Designing a minibinder against an HPt domain-containing protein

The target is an HPt domain-containing protein from Gammaproteobacteria, and the sequence shown may be one domain of it. Its binding site spans helices and loops, with both hydrophobic and charged side chains.

Target sequence: MEKKPSDLPIIDKNIDKIFTKDSNKVLKELLGLFIQETPKLQTEINLAFREKQQQKLEELLHKLQGSCSYCGWLRLKASIVALENTTAKHNYSKKLLAQFNLELDMALDKAKEITRM

Starting binder, 68 residues: NPPPEMSPEEVRALVERYEFAGPRAARIIAKAAVASATNSSVERILALADPGTPFARILREVYEKKLQ

Co-folded model of the target and the binder:
């Protein structure tokens, strides 16, 4: 998908219908885990980017991309892919890192909003 | 009502969405899948998922415990 992150919803709440009995509970549990684990990962990503630790950065971004898949963070996932693509070419764009951090902060805020309900 | 069988498309979409979840998320998803899907559908998920992933390993563990 070639759309910009801002052209997508922050979260796709389309959890699989096979969880119909407790689908909202499943999503809240996954979002709770995201809130718990992601701040440390964000810190590690920014450090790896600053120090140009390319293999470590790619591993960390892949890990976060897995979380985006099961939580439905469409915008955040797009920003991660953009950052991965440029760092794979050894281009460390501060603009893309800033966009990534913005999208991650928005996803965390949204996760906290949903889980509080 | 008994849950309906998952279609091949539903099995594929579930694997694509969750296959690379870390162990803690995988356990949440596995417990929900075993509780909500038919045994046949769970077996089809396990047949499609990469057996080397935490998702597949944990789903198998949860499923086998249910069968006991």
């Amino acid at each position: 998908m070639e759309k910009k992150p801002s052209d997508l919803p922050i979260i796709d709440k389309n959890i699989d219908k096979i969880f119909t009995k407790d689908s909202n509970k499943v999503l809240k549990e996954l979002l709770g885990l995201f809130i718990q684990e992601t701040p440390k990962l964000q810190t590690e990503i920014n450090l790896a980017f600053r120090e140009k630790q390319q293999q470590k950065l790619e591993e960390l971004l892949h890990k976060l991309q897995g979380s985006c898949s099961y939580c439905g963070w469409l915008r955040l996932k797009a920003s991660i892919v953009a950052l991965e693509n440029t760092t794979a070419k050894h281009n460390y764009s501060k603009k893309l890192l800033a966009q990534f951090n913005l999208e991650l902060d928005m996803a965390l805020d949204k996760a906290k909003e949903i889980t509080r309900m | 009502n008994p849950p309906p069988e998952m279609s091949p498309e539903e099995v594929r979409a579930l694997v694509e969405r969750y296959e690379f979840a870390g162990p803690r998320a995988a356990r949440i998803i596995a417990k929900a899948a075993v509780a909500s899907a038919t045994n046949s559908s769970v077996e089809r998920i396990l047949a499609l998922a990469d057996p080397g992933t935490p998702f597949a390993r944990i789903l198998r563990e949860v499923y086998e415990k249910k069968l006991q």

All structures and binding outcomes here come from computation, not experiment. Each design is made from, and compared with, the best so far, called the reference. Target residues are always marked as such, and all others belong to the binder.

Q: Does the I29Y design outperform the starting reference?

A: Probably not; it likely underperforms in the prediction. In helix 2, I29 rests against target L30, whereas tyrosine meets target F19. Y18 shifts from target F19 to L30, so the larger ring may disturb the packing nearby.

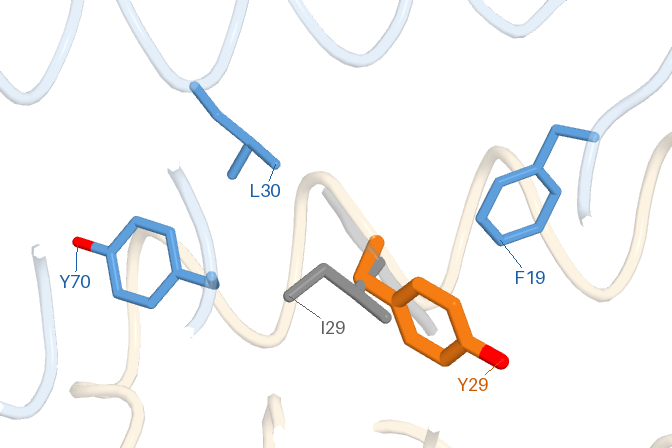
I29Y near target F19, L30 and Y70, with the old side chain gray, the new one orange and target residues blue. In every panel, a dashed line is a polar contact in that particular model; a bond that most other predictions lack is treated as absent in the text.

Q: Is I28L an upgrade over the reference?

A: No, it is a large predicted downgrade. I28, in helix 2, lies against target E29, L30 and L33, and leucine loses the last of these. The side chains are equal in size, so the position of the branch seems to matter.

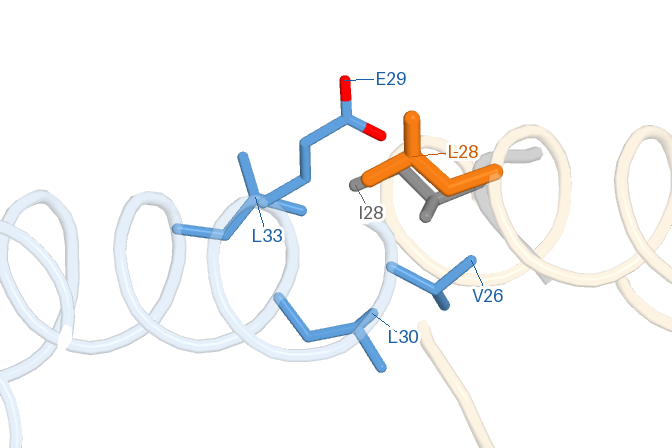
I28L beside target V26, E29, L30 and L33.

Q: Does A21M hurt or help binding?

A: It hurts predicted binding. This loop position touches target Y70 with either side chain, and R17 gains a salt bridge to target D16. The contacts do not explain the loss.

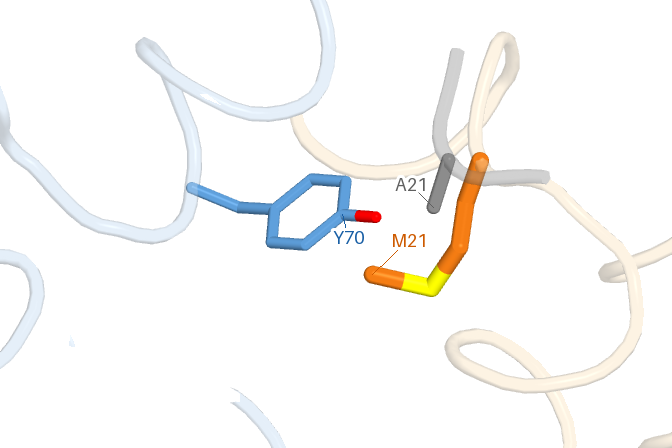
A21M beside target Y70.

Q: Is the design with R24N, A25L and I28Y a stronger binder?

A: No, it is predicted to be far weaker and cannot be placed reliably. In the reference's helix 2, R24 touches target L33, hydrogen-bonds to target Q36 and pairs with target E37, while A25 meets target Y70 and I28 covers target E29, L30 and L33. Lost charge or added bulk could be responsible.

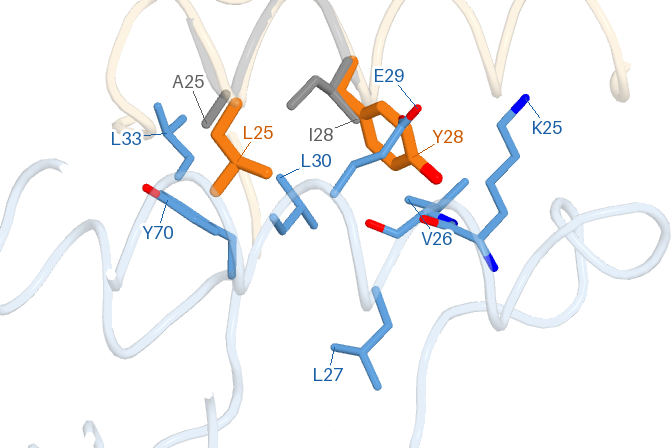
I28Y and A25L overlaid on the reference pose, near target E29, L30, L33 and Y70.

Q: Briefly, what does Y18E do to binding?

A: It severely impairs modelled binding, leaving no dependable pose. Y18, in helix 1, lies against target F19 and Y70. A charged glutamate is probably a poor substitute for a ring among these aromatic neighbours.

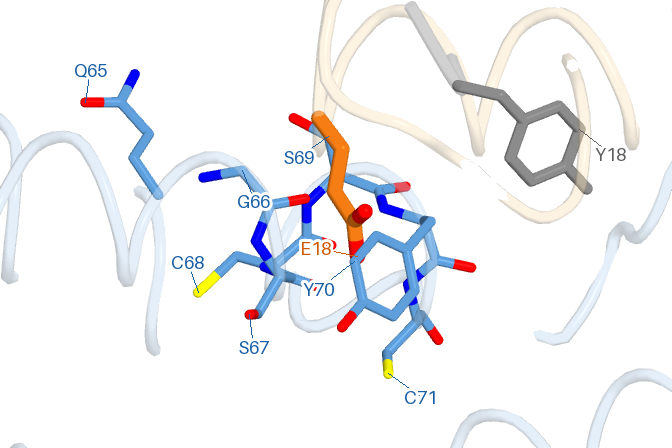
Y18E overlaid on the reference pose, near target G66, S69 and Y70.

Q: Does the design with L14F, F20G and A37F outperform the reference?

A: Yes, it is predicted to, and it becomes the new reference. In helix 1, F14 keeps leucine's contact with target I18 and adds target F19. Loop residue F37 also reaches target F19, where alanine had no steady partner, while position 20 still only grazes target G66. Y18 gains target I18, and I29 gains target Y70. Fuller aromatic packing may explain the gain, though no edit is isolated.

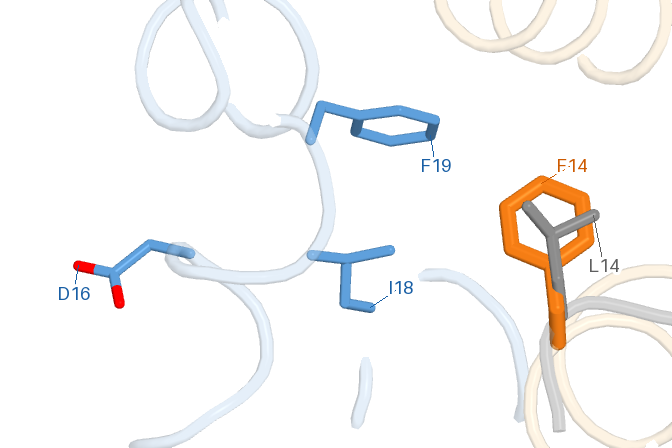
L14F beside target D16, I18 and F19.

Q: Is A25K an upgrade over this reference?

A: No, it is a large computed downgrade. Lysine keeps alanine's contact with target Y70, adds target L30 and forms a salt bridge with target E37. However, I29 loses target L30 and Y70, which suggests that the long side chain crowds out its neighbour.

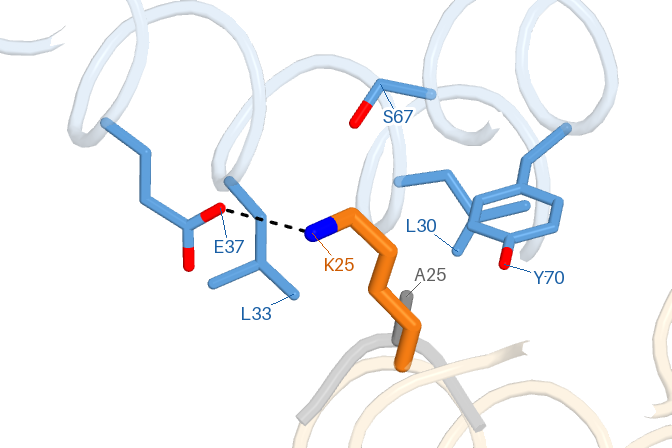
A25K among target L30, L33, E37 and Y70.

Q: Do F14P, R17K and Y18Q together hurt or help?

A: They hurt badly in the prediction, and no trustworthy pose emerges. In the reference, F14 and Y18 cover target I18 and F19, while R17 pairs with target D12 and lies along target I15 and I18. Removing the rings may undo this face of helix 1, and proline may distort the helix itself.

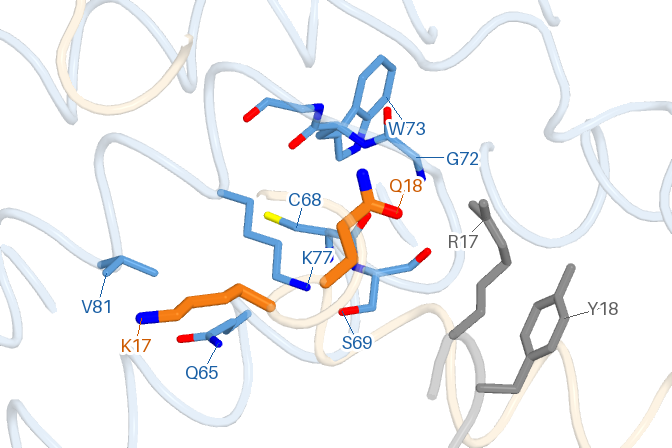
R17K and Y18Q overlaid on the reference pose, near target Q65, C68, S69 and G72.

Q: Do F14W, I28V and I29K make a stronger binder?

A: No, it is expected to be far weaker, and the pose shifts. W14 leaves target I18 and F19, and V28 misses target L33. K29 trades target Y70 for a salt bridge with target D16. Y18 and A32 also lose target F19, and the new contacts apparently cannot replace the lost packing.

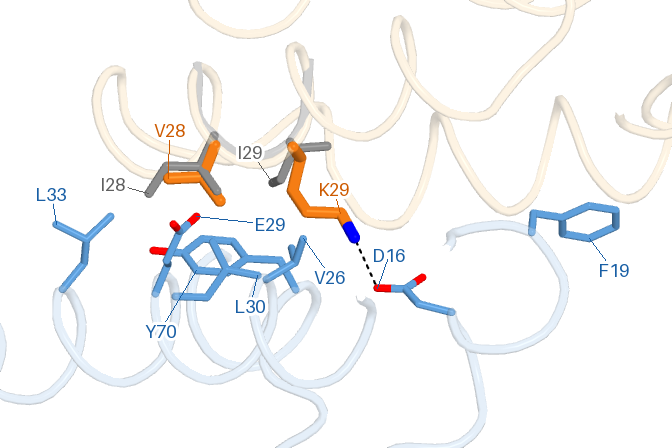
I28V and I29K among target D16, F19, L30, L33 and Y70.

Q: In short, how do R17D, R24I and I28Q affect binding?

A: They greatly impair predicted binding, and the binder's placement is uncertain. The edits remove the arginines that pair with target D12 and E37, and make the residue facing target L30 and L33 polar. Any of these could contribute, as could repulsion between D17 and target D12.

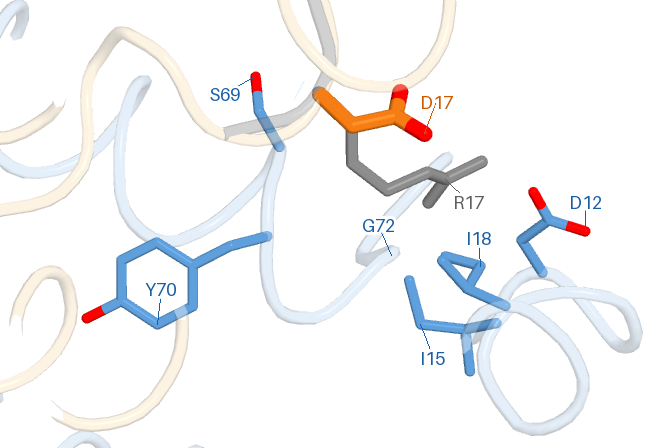
R17D overlaid on the reference pose, near target D12, I15 and I18.

Q: Is it fair to say that I29V outperforms the reference?

A: No, predicted performance is on par, so I29 stays. Valine keeps target L30 but no longer reaches target Y70. A smaller branched hydrophobic residue appears sufficient here.

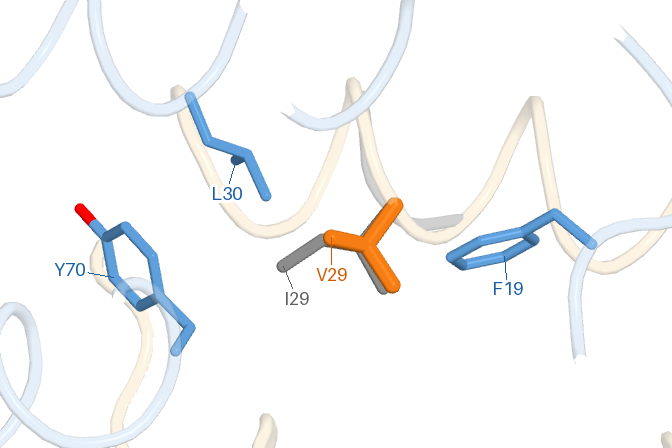
I29V near target F19, L30 and Y70.

Q: Are A25M, I29L and F37V an upgrade?

A: No, they are a steep modelled downgrade. M25 extends beyond target Y70 to target L30 and L33, while L29 leaves target L30 and Y70 for target F19. V37 touches target I18 instead of F19. Crowding at position 25 and the lost ring at 37 are both plausible causes.

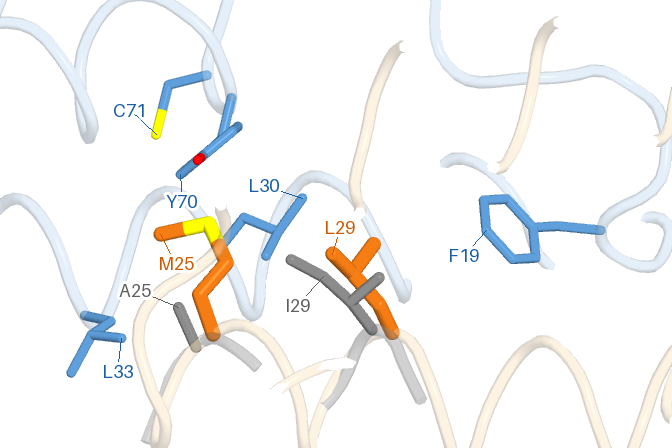
A25M and I29L among target F19, L30, L33 and Y70.

Q: Does A21D hurt or help?

A: It hurts predicted binding greatly. Aspartate still touches target Y70, but I29 loses that residue and Y18 loses target I18. A carboxylate against an aromatic ring may pay a penalty for shedding water.

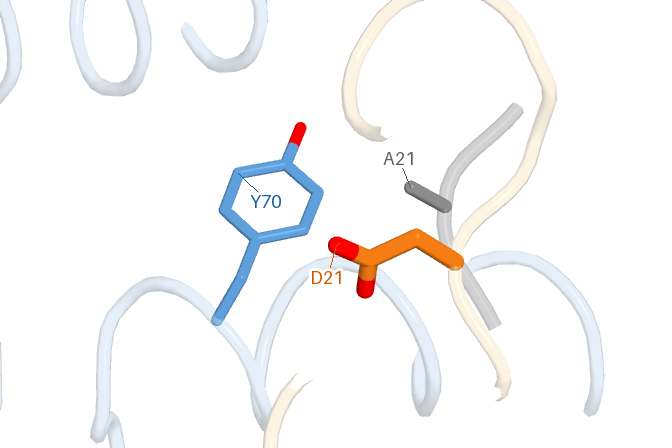
A21D beside target Y70.

Q: Is the G20F design a stronger binder than the reference?

A: No, it is computed to be equivalent, and G20 stays. Either residue only brushes target G66. Since restoring this phenylalanine changes little, the earlier gain probably comes from L14F, A37F or both.

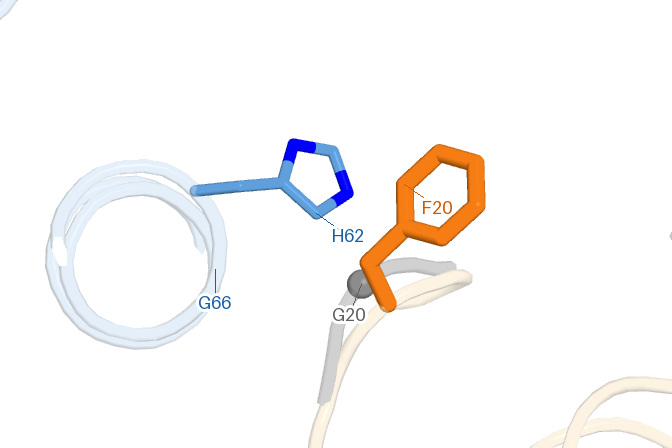
G20F near target H62 and G66.

Q: Briefly, what does M6L do to binding?

A: It has no clear predicted effect and is not kept. Leucine reaches target I18 from a loop where methionine has no steady contact. Y18 loses target I18, so the changes may cancel.

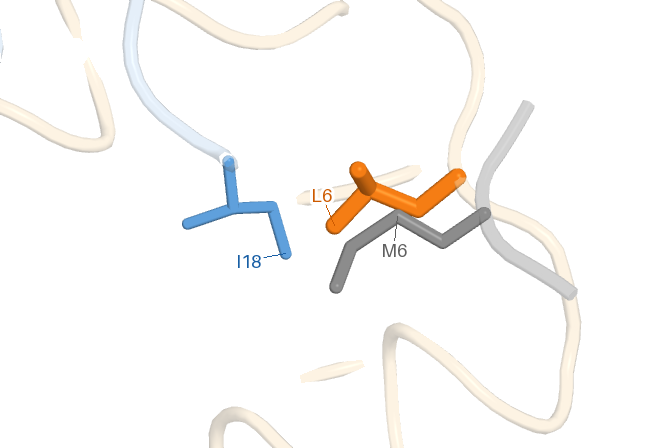
M6L beside target I18.

Q: Does the P4K design outperform the reference?

A: Yes, it does in the prediction, and it becomes the reference. Proline in this loop has no steady target contact, and lysine only skims target T20. The contacts leave the gain unexplained.

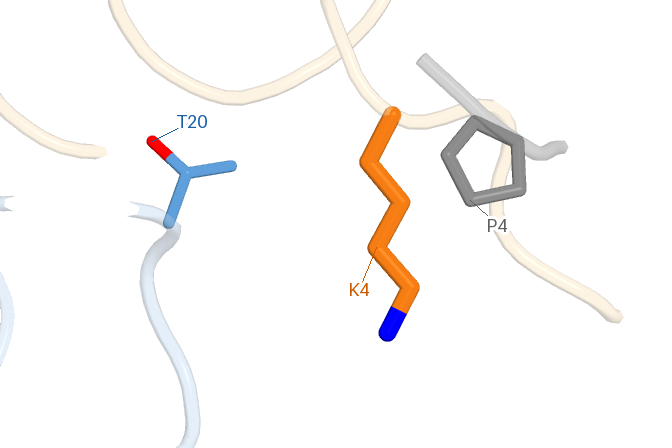
P4K near target T20.

Q: Are N1Q, A25F and S36Y an upgrade?

A: No, they are a large predicted downgrade. Position 1 remains at the fringe, near target K21. F25 adds target L30, L33 and S67 to alanine's contact with target Y70, and Y36, in helix 2, extends beyond target F19 to target T20 and V26. The extra contacts may reflect bulk that fits poorly.

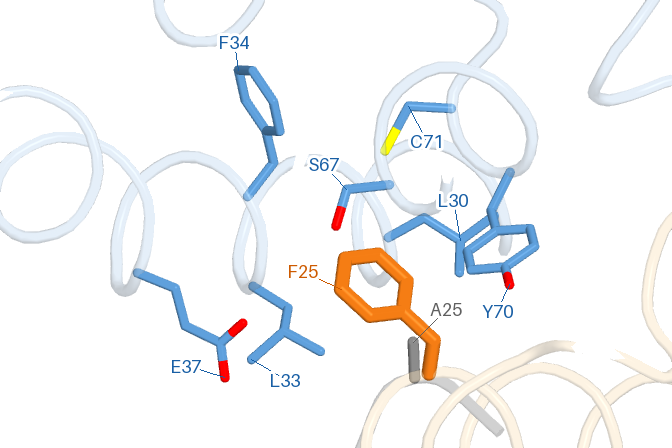
A25F among target L30, L33, S67 and Y70.

Q: Do F14Y, R17Q and A25V hurt or help?

A: They hurt modelled binding severely. Y14 keeps target I18 and F19, but Q17 loses the salt bridge to target D12 and the close fit against target I15 and I18. V25 gains target L30 as I29 loses it. The missing arginine and the larger residue at 25 are both suspects.

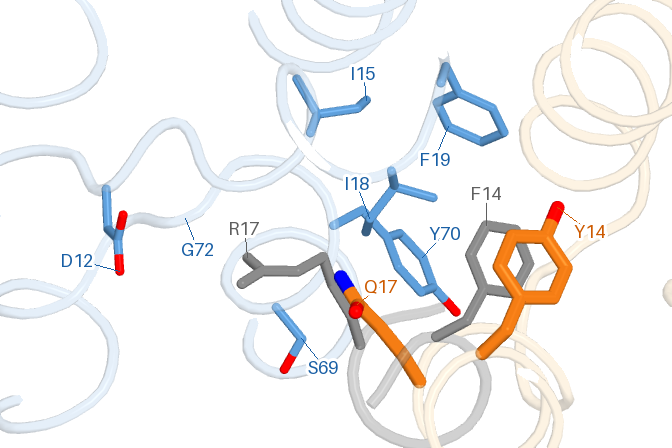
R17Q and F14Y near target D12, I15, I18 and F19.

Q: Do Y18L, I29L and S36G make a stronger binder?

A: No, it is predicted to be far weaker. L18 keeps target Y70 but loses target I18 and F19. G36 also gives up target F19, although L29 gains it. R17 slips off target I15 and I18, and I28 off target L33, suggesting a looser fit along both helices.

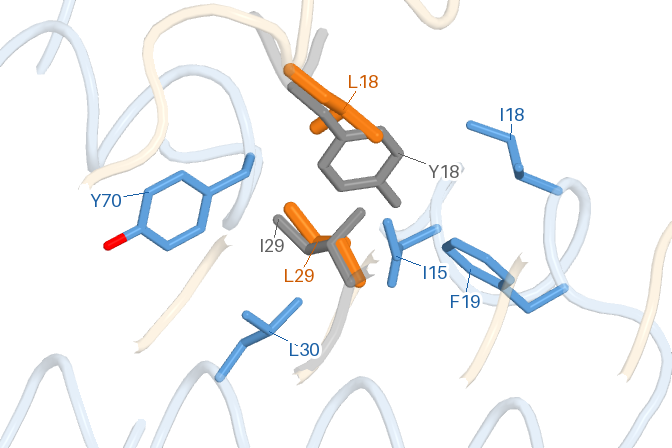
I29L and Y18L among target I18, F19, L30 and Y70.

The best design overall carries P4K, L14F, F20G and A37F. It is predicted to bind far better than the start, with a confidently modelled interface.

Final sequence: NPPKEMSPEEVRAFVERYEGAGPRAARIIAKAAVASFTNSSVERILALADPGTPFARILREVYEKKLQ

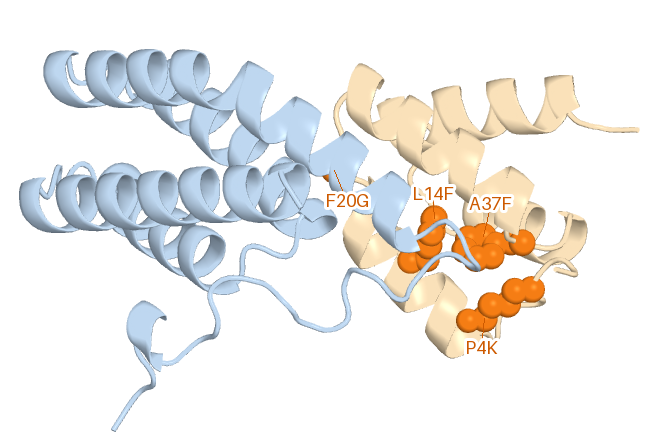
The final complex, with the target pale blue, the binder pale orange and side chains that differ from the start as orange spheres.

The predictions favor a binder that covers target I18, F19 and Y70 with aromatic rings, supplied here by F14, Y18 and F37, with A32 and S36 also meeting target F19. Against target L30 and L33 they favor isoleucine at 28, where even leucine fares badly, while 29 accepts isoleucine or valine. R17 and R24 pair with target D12 and E37 and seem worth keeping, though neither is edited alone. Lysine is favored over proline at 4 for unclear reasons, and positions 6 and 20 tolerate the swaps tried.

The predictions also favor alanine at 21 and 25, next to target Y70, since every design with something larger there fares worse. They argue against acidic residues at 18 or 21, and against added bulk that gains contacts by displacing a well-seated neighbour.